Side-chain replacements at a nanobody interface

A lone arginine sits among glutamates and tyrosines in the site considered here, on a bacterial gamma-glutamylcyclotransferase AIG2-like domain-containing protein. Elsewhere in the site, helices present leucines, prolines and a methionine. All structures and binding effects below come from modelling and evaluating interfaces by computer, not from measurement.

Target sequence: MQHYLFVYGTLRQNANHPMHQLLAEHSCFGAMARYQARLYQVDYYPGAVPSNNSADQVVGELYQLIQPELLLPALDNYEECSPQFAQPHEYRREQQSVMLENGNSVVAWVYVYNRSTKGLTLIQSGDFLADKIAQ

Starting nanobody: EVQLVESGGGVVQPGGSLRLSCAASGFTSDDAFMSWVRQAPGKGPEWVSSISWDGKLKLYADSVKGRFTISRDNSKNTLYLQMNSLRPEDTALYYCARDIYTKRGRVFDYSSQGTLVTVSS

A model of the two together, with the target as the first chain:
């Protein structure tokens, strides 16, 4: 079974976080993709929440995972959603449908924001890197 | 039961070198980083360096870049810190820790007791 990961925040190629290097060492870049969701500024990092509105689109990167059994536990720790962290976790890892530029959908793992978005700023563009908050 | 036992501390002149070792036991292959942390007299803890489980990602504090090298030997379940070009400011208690590297920071869930490194002429 082929595993894909969609990343939209600090794990993206140009977000300048060291954990992207871990992702890059254990995957192959597949394509840019979009996820039907709303994107919020959580801290220096964003969170995406699924949406039923097709106008809500989050820009991200799709990676084909090499040995997901080694990589995903480390990313779960990074996202603080592994079992050792107290509930409710800030993110949950779910399989979600994402769309490629050619119109095809791919099922990918996504770290979905799992807390209230009350008081969080919406990132209107849906693209964490477009408004360029390097941090 | 997780155990971390460090060794290799001592007294060395400025410009000298030391190699610290940390033998780990009691945990299976997991995705936590291993780290070196130091605490100088009268100061708080200072993170020094981290390494991923497979050794492919190595991170260093700016104060030690180019002088210290972290490594691990998974066949011996042992973590190393090679410290070159030592300075008096490097004097500290050095300990190793299991580091759960998260987007919010570092969480050390196990640590060793520490080995003293003294750099003086």
């Amino acid at each position: 079974m082929q595993h894909y990961l969609f990343v939209y925040g600090t794990l993206r190629q140009n977000a300048n976080h060291p954990m992207h290097q871990l992702l890059a060492e254990h995957s192959c870049f597949g394509a840019m993709a979009r996820y039907q969701a709303r994107l919020y500024q959580v801290d220096y990092y964003p969170g995406a929440v699924p949406s039923n509105n097709s106008a809500d689109q989050v820009v991200g990167e799709l990676y084909q995972l090499i040995q997901p059994e080694l990589l995903l536990p480390a990313l779960d720790n990074y996202e603080e959603c592994s079992p050792q962290f107290a509930q409710p976790h800030e993110y949950r890892r779910e399989q979600q449908s994402v769309m490629l530029e050619n119109g095809n959908s791919v099922v990918a793992w996504v770290y979905v924001y799992n807390r209230s978005t009350k008081g969080l700023t919406l990132i209107q563009s849906g693209d964490f890197l477009a408004d360029k908050i390097a941090q | 039961e997780v155990q971390l036992v460090e060794s290799g501390g001592g007294v060395v002149q400025p410009g000298g070198s030391l190699r610290l070792s940390c033998a780990a036991s009691g945990f299976t292959s997991d995705d936590a980083f291993m780290s070196w942390v130091r605490q100088a007299p009268g100061k708080g803890p200072e993170w020094v360096s981290s390494i991923s489980w497979d050794g492919k990602l190595k991170l260093y504090a700016d104060s030690v870049k180019g002088r210290f090298t972290i490594s691990r030997d998974n066949s011996k379940n042992t973590l190393y810190l090679q410290m070159n070009s030592l300075r008096p400011e490097d004097t500290a208690l050095y300990y190793c820790a299991r580091d759960i590297y998260t987007k919010r920071g570092r969480v050390f869930d196990y640590s060793s007791q520490g080995t003293l490194v003294t750099v003086s002429s």

Numbering is sequential along each chain and follows no antibody scheme. Each variant is made from, and compared with, the best design so far, called the parent. Replaced residues belong to the binder, and the partners they touch to the target.

The first variant combines Ile100→Leu and Arg104→Lys. Ile100 rests on target Asn77 and Phe85, while Arg104 hydrogen-bonds to Tyr45 and forms salt bridges with Glu80 and Glu90, close to the like-charged Arg115. The variant is predicted to bind more tightly and becomes the parent. Both new residues keep these partners; Leu100 also reaches Gln84, and Lys104 adds packing against Tyr45. A closer fit may be responsible, though neither replacement can be credited alone.

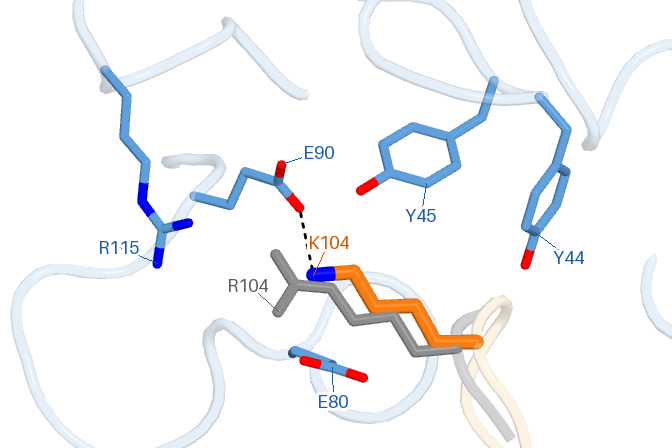
Arg104→Lys, with the old side chain gray, the new one orange, and target residues including Tyr45, Glu80, Glu90 and Arg115 blue. Throughout, dashed lines are the polar contacts of just the one model drawn; the discussion ignores those that don't recur across predictions.

Tyr101→Val exchanges a ring that lies against target His17 and Met19 for a short, branched side chain. The result is predicted to bind far more weakly. Valine keeps Met19 and loses His17, although that contact alone does not explain so large an effect.

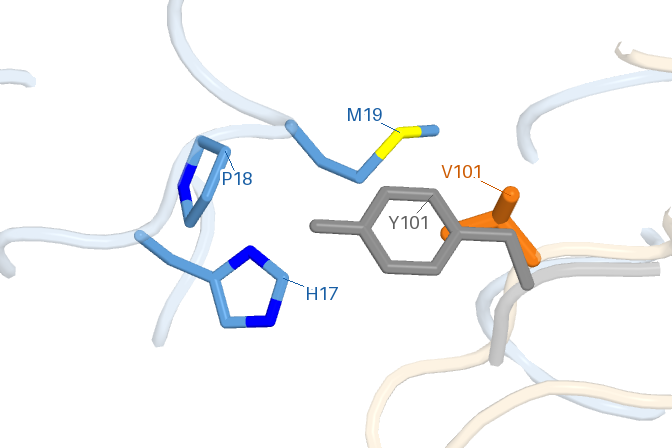
Tyr101→Val beside target His17, Pro18 and Met19.

Thr102→Val is paired with Val107→Leu. Thr102 sits against target Tyr78, Glu80 and Phe85 and hydrogen-bonds to Glu80, whereas Val107 only grazes Phe85. This variant is predicted to bind far more weakly, and it cannot be placed reliably on the target. Valine resembles threonine but lacks its hydroxyl, so losing the Glu80 bond is a plausible cause, though Leu107 may contribute.

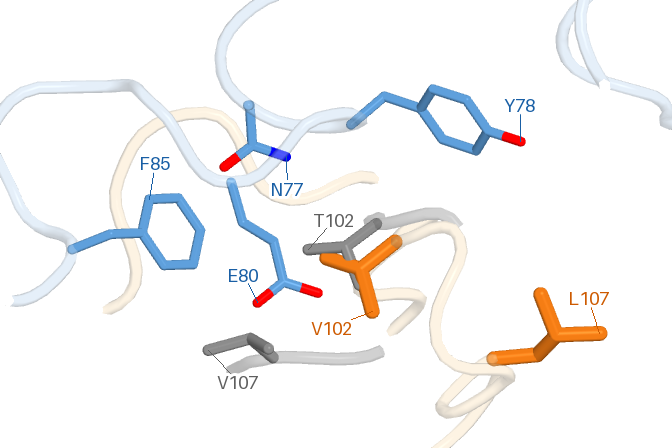
Thr102→Val and Val107→Leu with target Asn77, Tyr78, Glu80 and Phe85.

Lys103→Gly alters a residue that lies among target Tyr45, Tyr78 and Tyr91, pairs with Glu79, and makes backbone hydrogen bonds to Tyr44 and Tyr78. The prediction is for much weaker binding, with no dependable structure. Lysine probably suits this pocket because its hydrocarbon stem can lie against rings while its charged tip meets the acid. Glycine does neither and makes the loop more flexible.

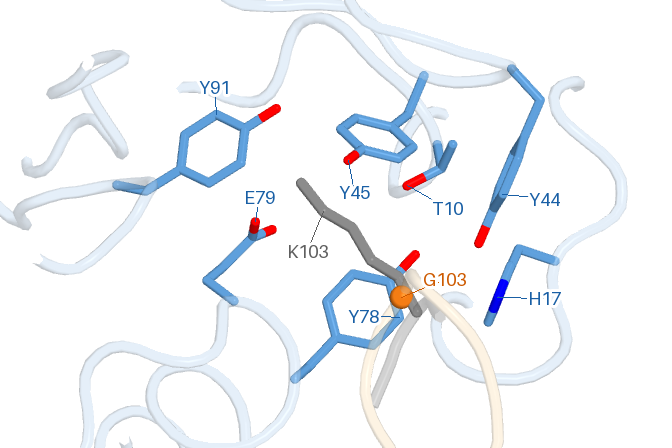
Lys103→Gly among target Tyr44, Tyr45, Tyr78, Glu79 and Tyr91.

In Asp54→Ile, the original residue hydrogen-bonds to target His26. The variant is predicted to bind about as tightly as the parent, which is retained. Isoleucine lies against Leu22, His26 and Leu70, but binder Phe33 and Leu57 lose target Leu22, and binder Trp53 loses His26. Gains and losses appear to cancel.

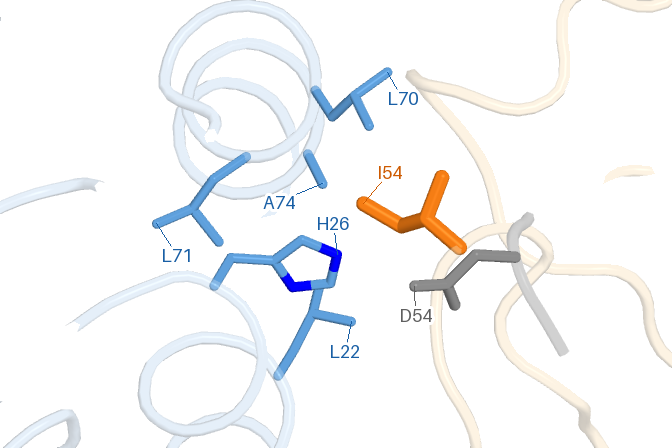
Asp54→Ile near target Leu22, His26 and Leu70.

Leu100→His puts a polar ring where leucine touches target Asn77, Gln84 and Phe85. This design is predicted to bind more weakly. Histidine hydrogen-bonds to Asn77 but gives up the packing, which suggests that nonpolar contact is worth more here.

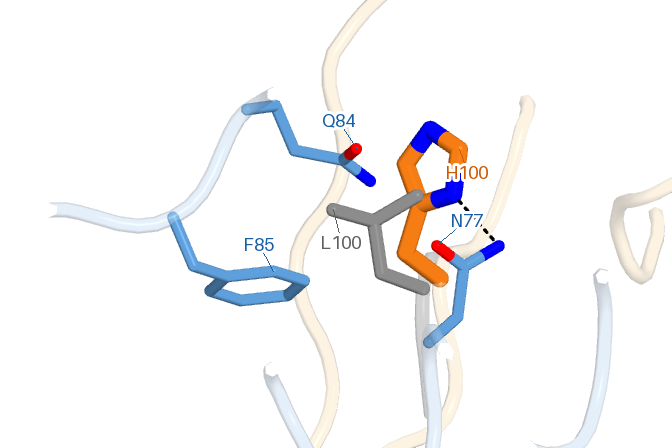
Leu100→His with target Asn77, Gln84 and Phe85.

Arg98→Gly and Tyr101→His come together, changing a residue that skims target Gln84 and the ring that meets His17 and Met19. The pair is predicted to bind far more weakly. No trustworthy complex emerges, so contacts cannot explain the loss or assign it to either replacement.

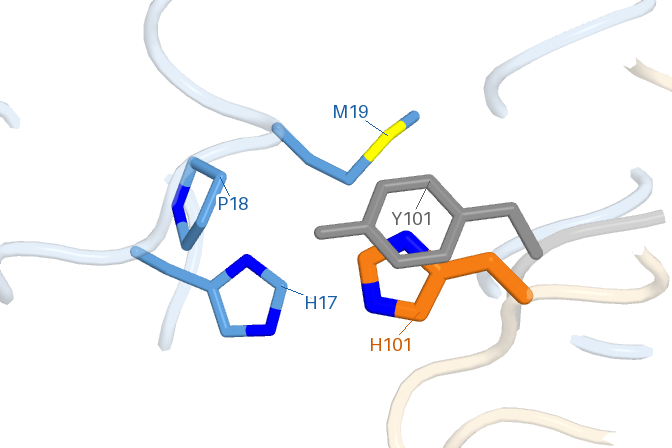
Tyr101→His beside target His17, Pro18 and Met19.

Thr102→Phe with Lys103→Ile replaces the binder's polar links to target Glu80 and Glu79, both made alongside Tyr78. Much weaker binding is predicted, and the binder's placement is uncertain. Neither new side chain can hydrogen-bond to a carboxylate, a likely cost that fits the earlier variants at these positions.

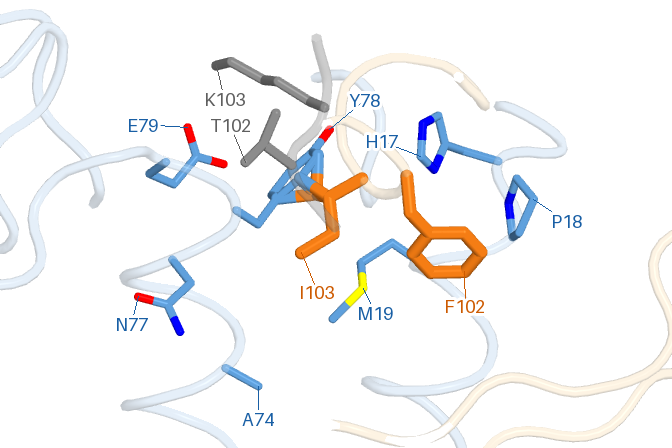
Thr102→Phe and Lys103→Ile with target residues including Met19, Asn77, Tyr78 and Glu79.

Another variant joins Phe33→Ala to Tyr101→Gln. In the parent, Phe33 covers target Met19 and Leu22, and Tyr101 meets His17 and Met19. The variant is predicted to bind more weakly. Ala33 has no lasting partner, Gln101 keeps only Met19, and binder Asp31 releases target Pro73 and Asn77. Reduced cover of the nonpolar helix surface may matter, but the two effects are not separated.

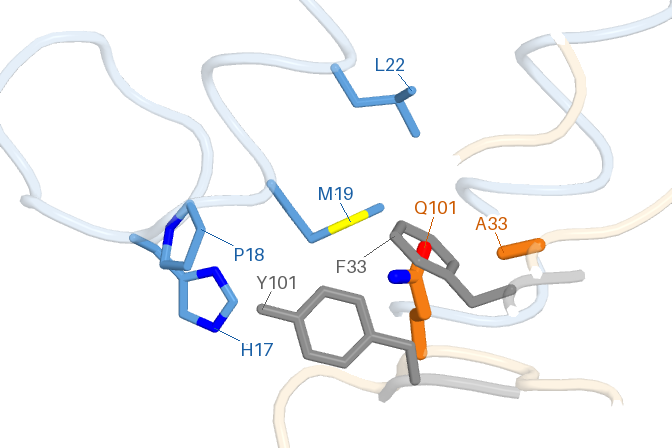
Phe33→Ala and Tyr101→Gln with target His17, Pro18, Met19 and Leu22.

Trp53→His shrinks a ring system that spans target Leu22, His26, Leu70 and Ala74. Predicted binding is essentially unchanged, and the parent stays. Histidine still touches Leu70 and hydrogen-bonds to its backbone, perhaps making up for the smaller surface.

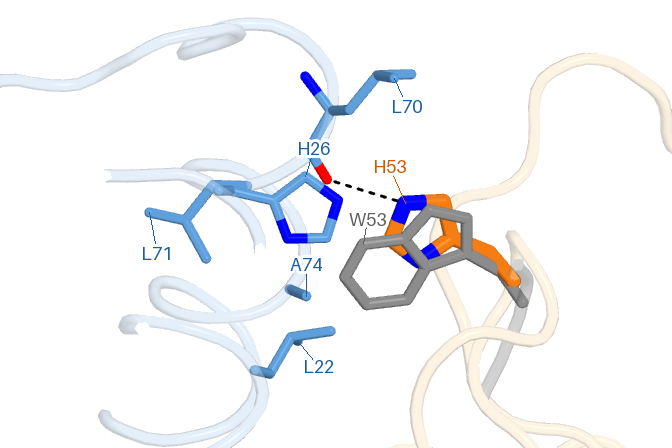
Trp53→His facing target Leu22, His26, Leu70 and Ala74.

Leu100→Glu introduces a charge where leucine meets target Asn77, Gln84 and Phe85. The variant is predicted to bind far more weakly and yields no reliable arrangement. A carboxylate is probably costly to bury beside Phe85, particularly at an already acidic site.

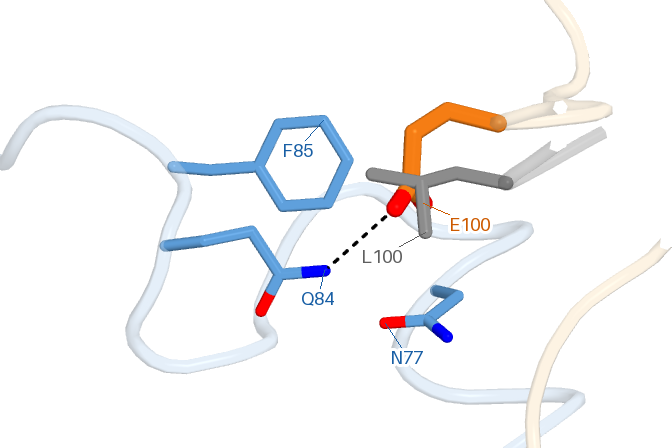
Leu100→Glu with target Asn77, Gln84 and Phe85.

Ser52→Phe enlarges a residue that only brushes target Leu22. This variant is predicted to bind more tightly and becomes the parent, carrying Leu100 and Lys104 with it. The ring reaches Leu22, His26, Leu70 and Ala74, while binder Asp54 gains Leu70 and binder Trp53 leaves His26. Phenylalanine likely buries a largely hydrophobic patch that serine is too small to cover.

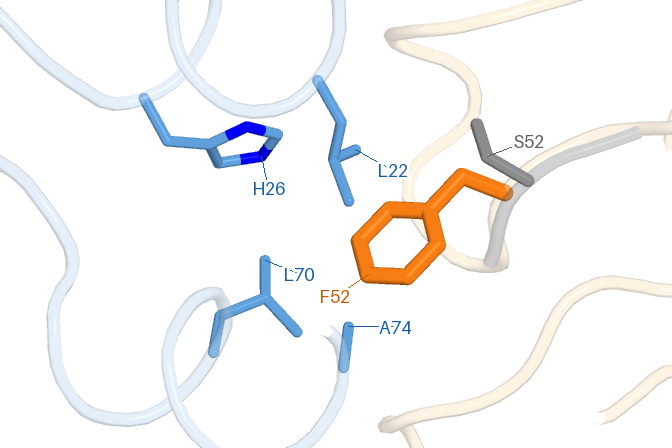
Ser52→Phe facing target Leu22, His26, Leu70 and Ala74.

Lys56→Asn is combined with Leu100→Gly. In the new parent, Lys56 lies against target His26 and hydrogen-bonds to Gln67, and Leu100 touches Gln84 and Phe85. The combination is predicted to bind far more weakly. Neither new residue holds a stable contact, and the binder shifts, drawing its Phe52 off target Leu22. Lost packing at either position could be responsible.

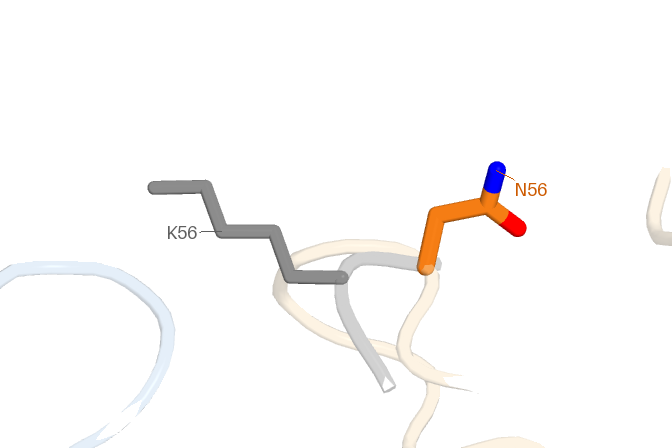
Lys56→Asn with the parent laid onto the new pose, where no target residue is near enough to be drawn.

Tyr101→Gln now appears alone, again replacing the ring against target His17 and Met19. It is predicted to bind more weakly than the parent. Glutamine makes only glancing contact with Met19, Asn77 and Tyr78, and may give up the ring's packing without gaining anything in return.

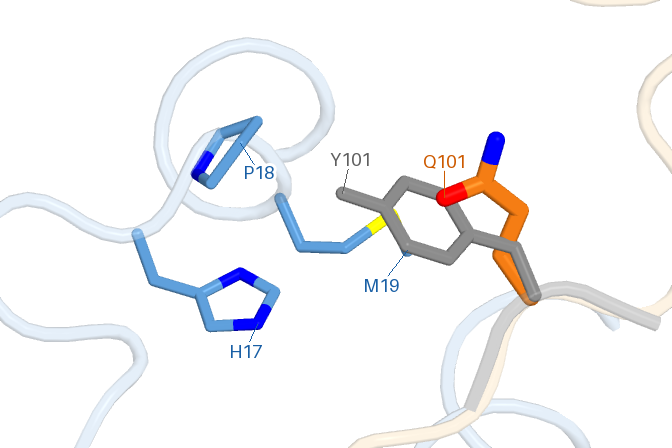
Tyr101→Gln beside target His17, Pro18 and Met19.

Tyr101→Ser puts a small polar residue in place of the same partner of His17 and Met19. The variant is predicted to bind more tightly and becomes the parent. Serine itself merely grazes Asn77, but the binder settles differently: its Trp47 gains target Pro18, its Phe52 gains Met19 and its Trp53 gains Pro73, while its Asp31 and Phe33 lose contacts. The benefit probably comes from this repositioning. Shrinking the residue is not a sufficient explanation, since glutamine and, in an earlier parent, valine both weaken predicted binding.

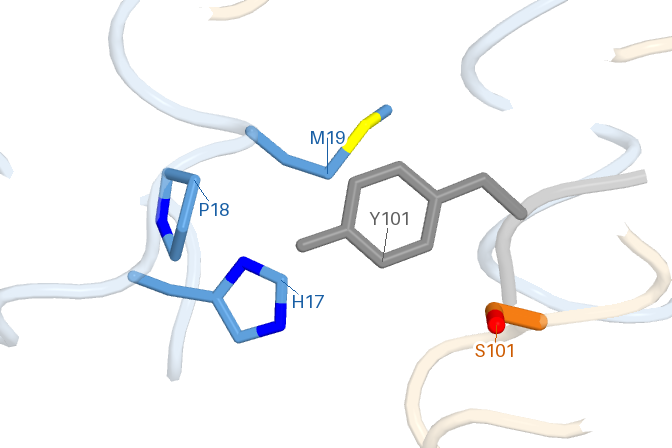
Tyr101→Ser beside target His17, Pro18 and Met19.

Trp53→Val changes a residue that now lies across target Pro73, Ala74 and Asn77. Weaker binding is predicted, so tryptophan stays. Valine finds no consistent partner, and binder Phe52 slips from Met19 and Leu22 toward Pro73. Valine seems to lack the reach of a ring, and its side chain cannot hydrogen-bond as histidine does in the earlier pose.

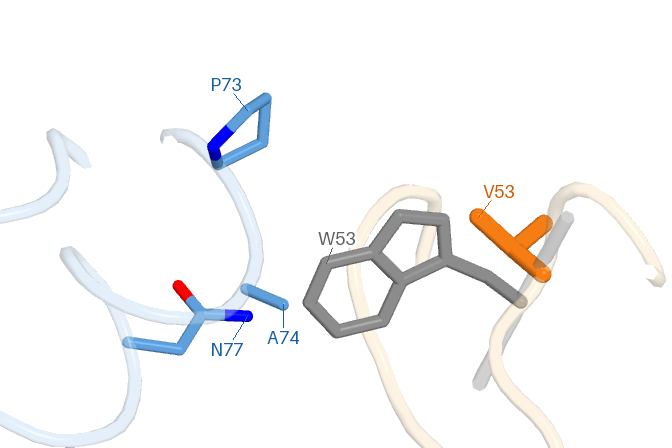
Trp53→Val facing target Pro73, Ala74 and Asn77.

The best design of the series carries Ser52→Phe, Ile100→Leu, Tyr101→Ser and Arg104→Lys. It is predicted to bind far more tightly than the starting nanobody, and its interface is modelled with confidence.

Final sequence: EVQLVESGGGVVQPGGSLRLSCAASGFTSDDAFMSWVRQAPGKGPEWVSSIFWDGKLKLYADSVKGRFTISRDNSKNTLYLQMNSLRPEDTALYYCARDLSTKKGRVFDYSSQGTLVTVSS

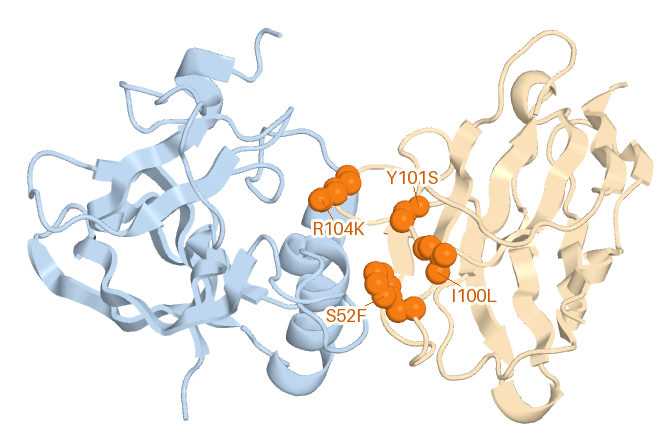
The whole final complex, with the target pale blue, the binder pale orange and the side chains that differ from the start as orange spheres.

The predictions favor a binder that serves two kinds of surface. The target's acidic, tyrosine-rich region calls for polar and positive partners: binder Thr102 bonded to Glu80, Lys103 reaching between the tyrosines to Glu79, and Lys104 paired with Glu80 and Glu90. The helical surface around target Met19, Leu22 and Ala74 calls for rings, with phenylalanine at binder position 52 and tryptophan at 53, supported by binder Trp47, Leu57 and Leu59.

Leucine is favored at binder position 100, and serine at 101, at least alongside Phe52. The choices to avoid are histidine or glutamate at 100, valine or glutamine at 101, valine at 53, and removal of the polar side chains at 102 and 103.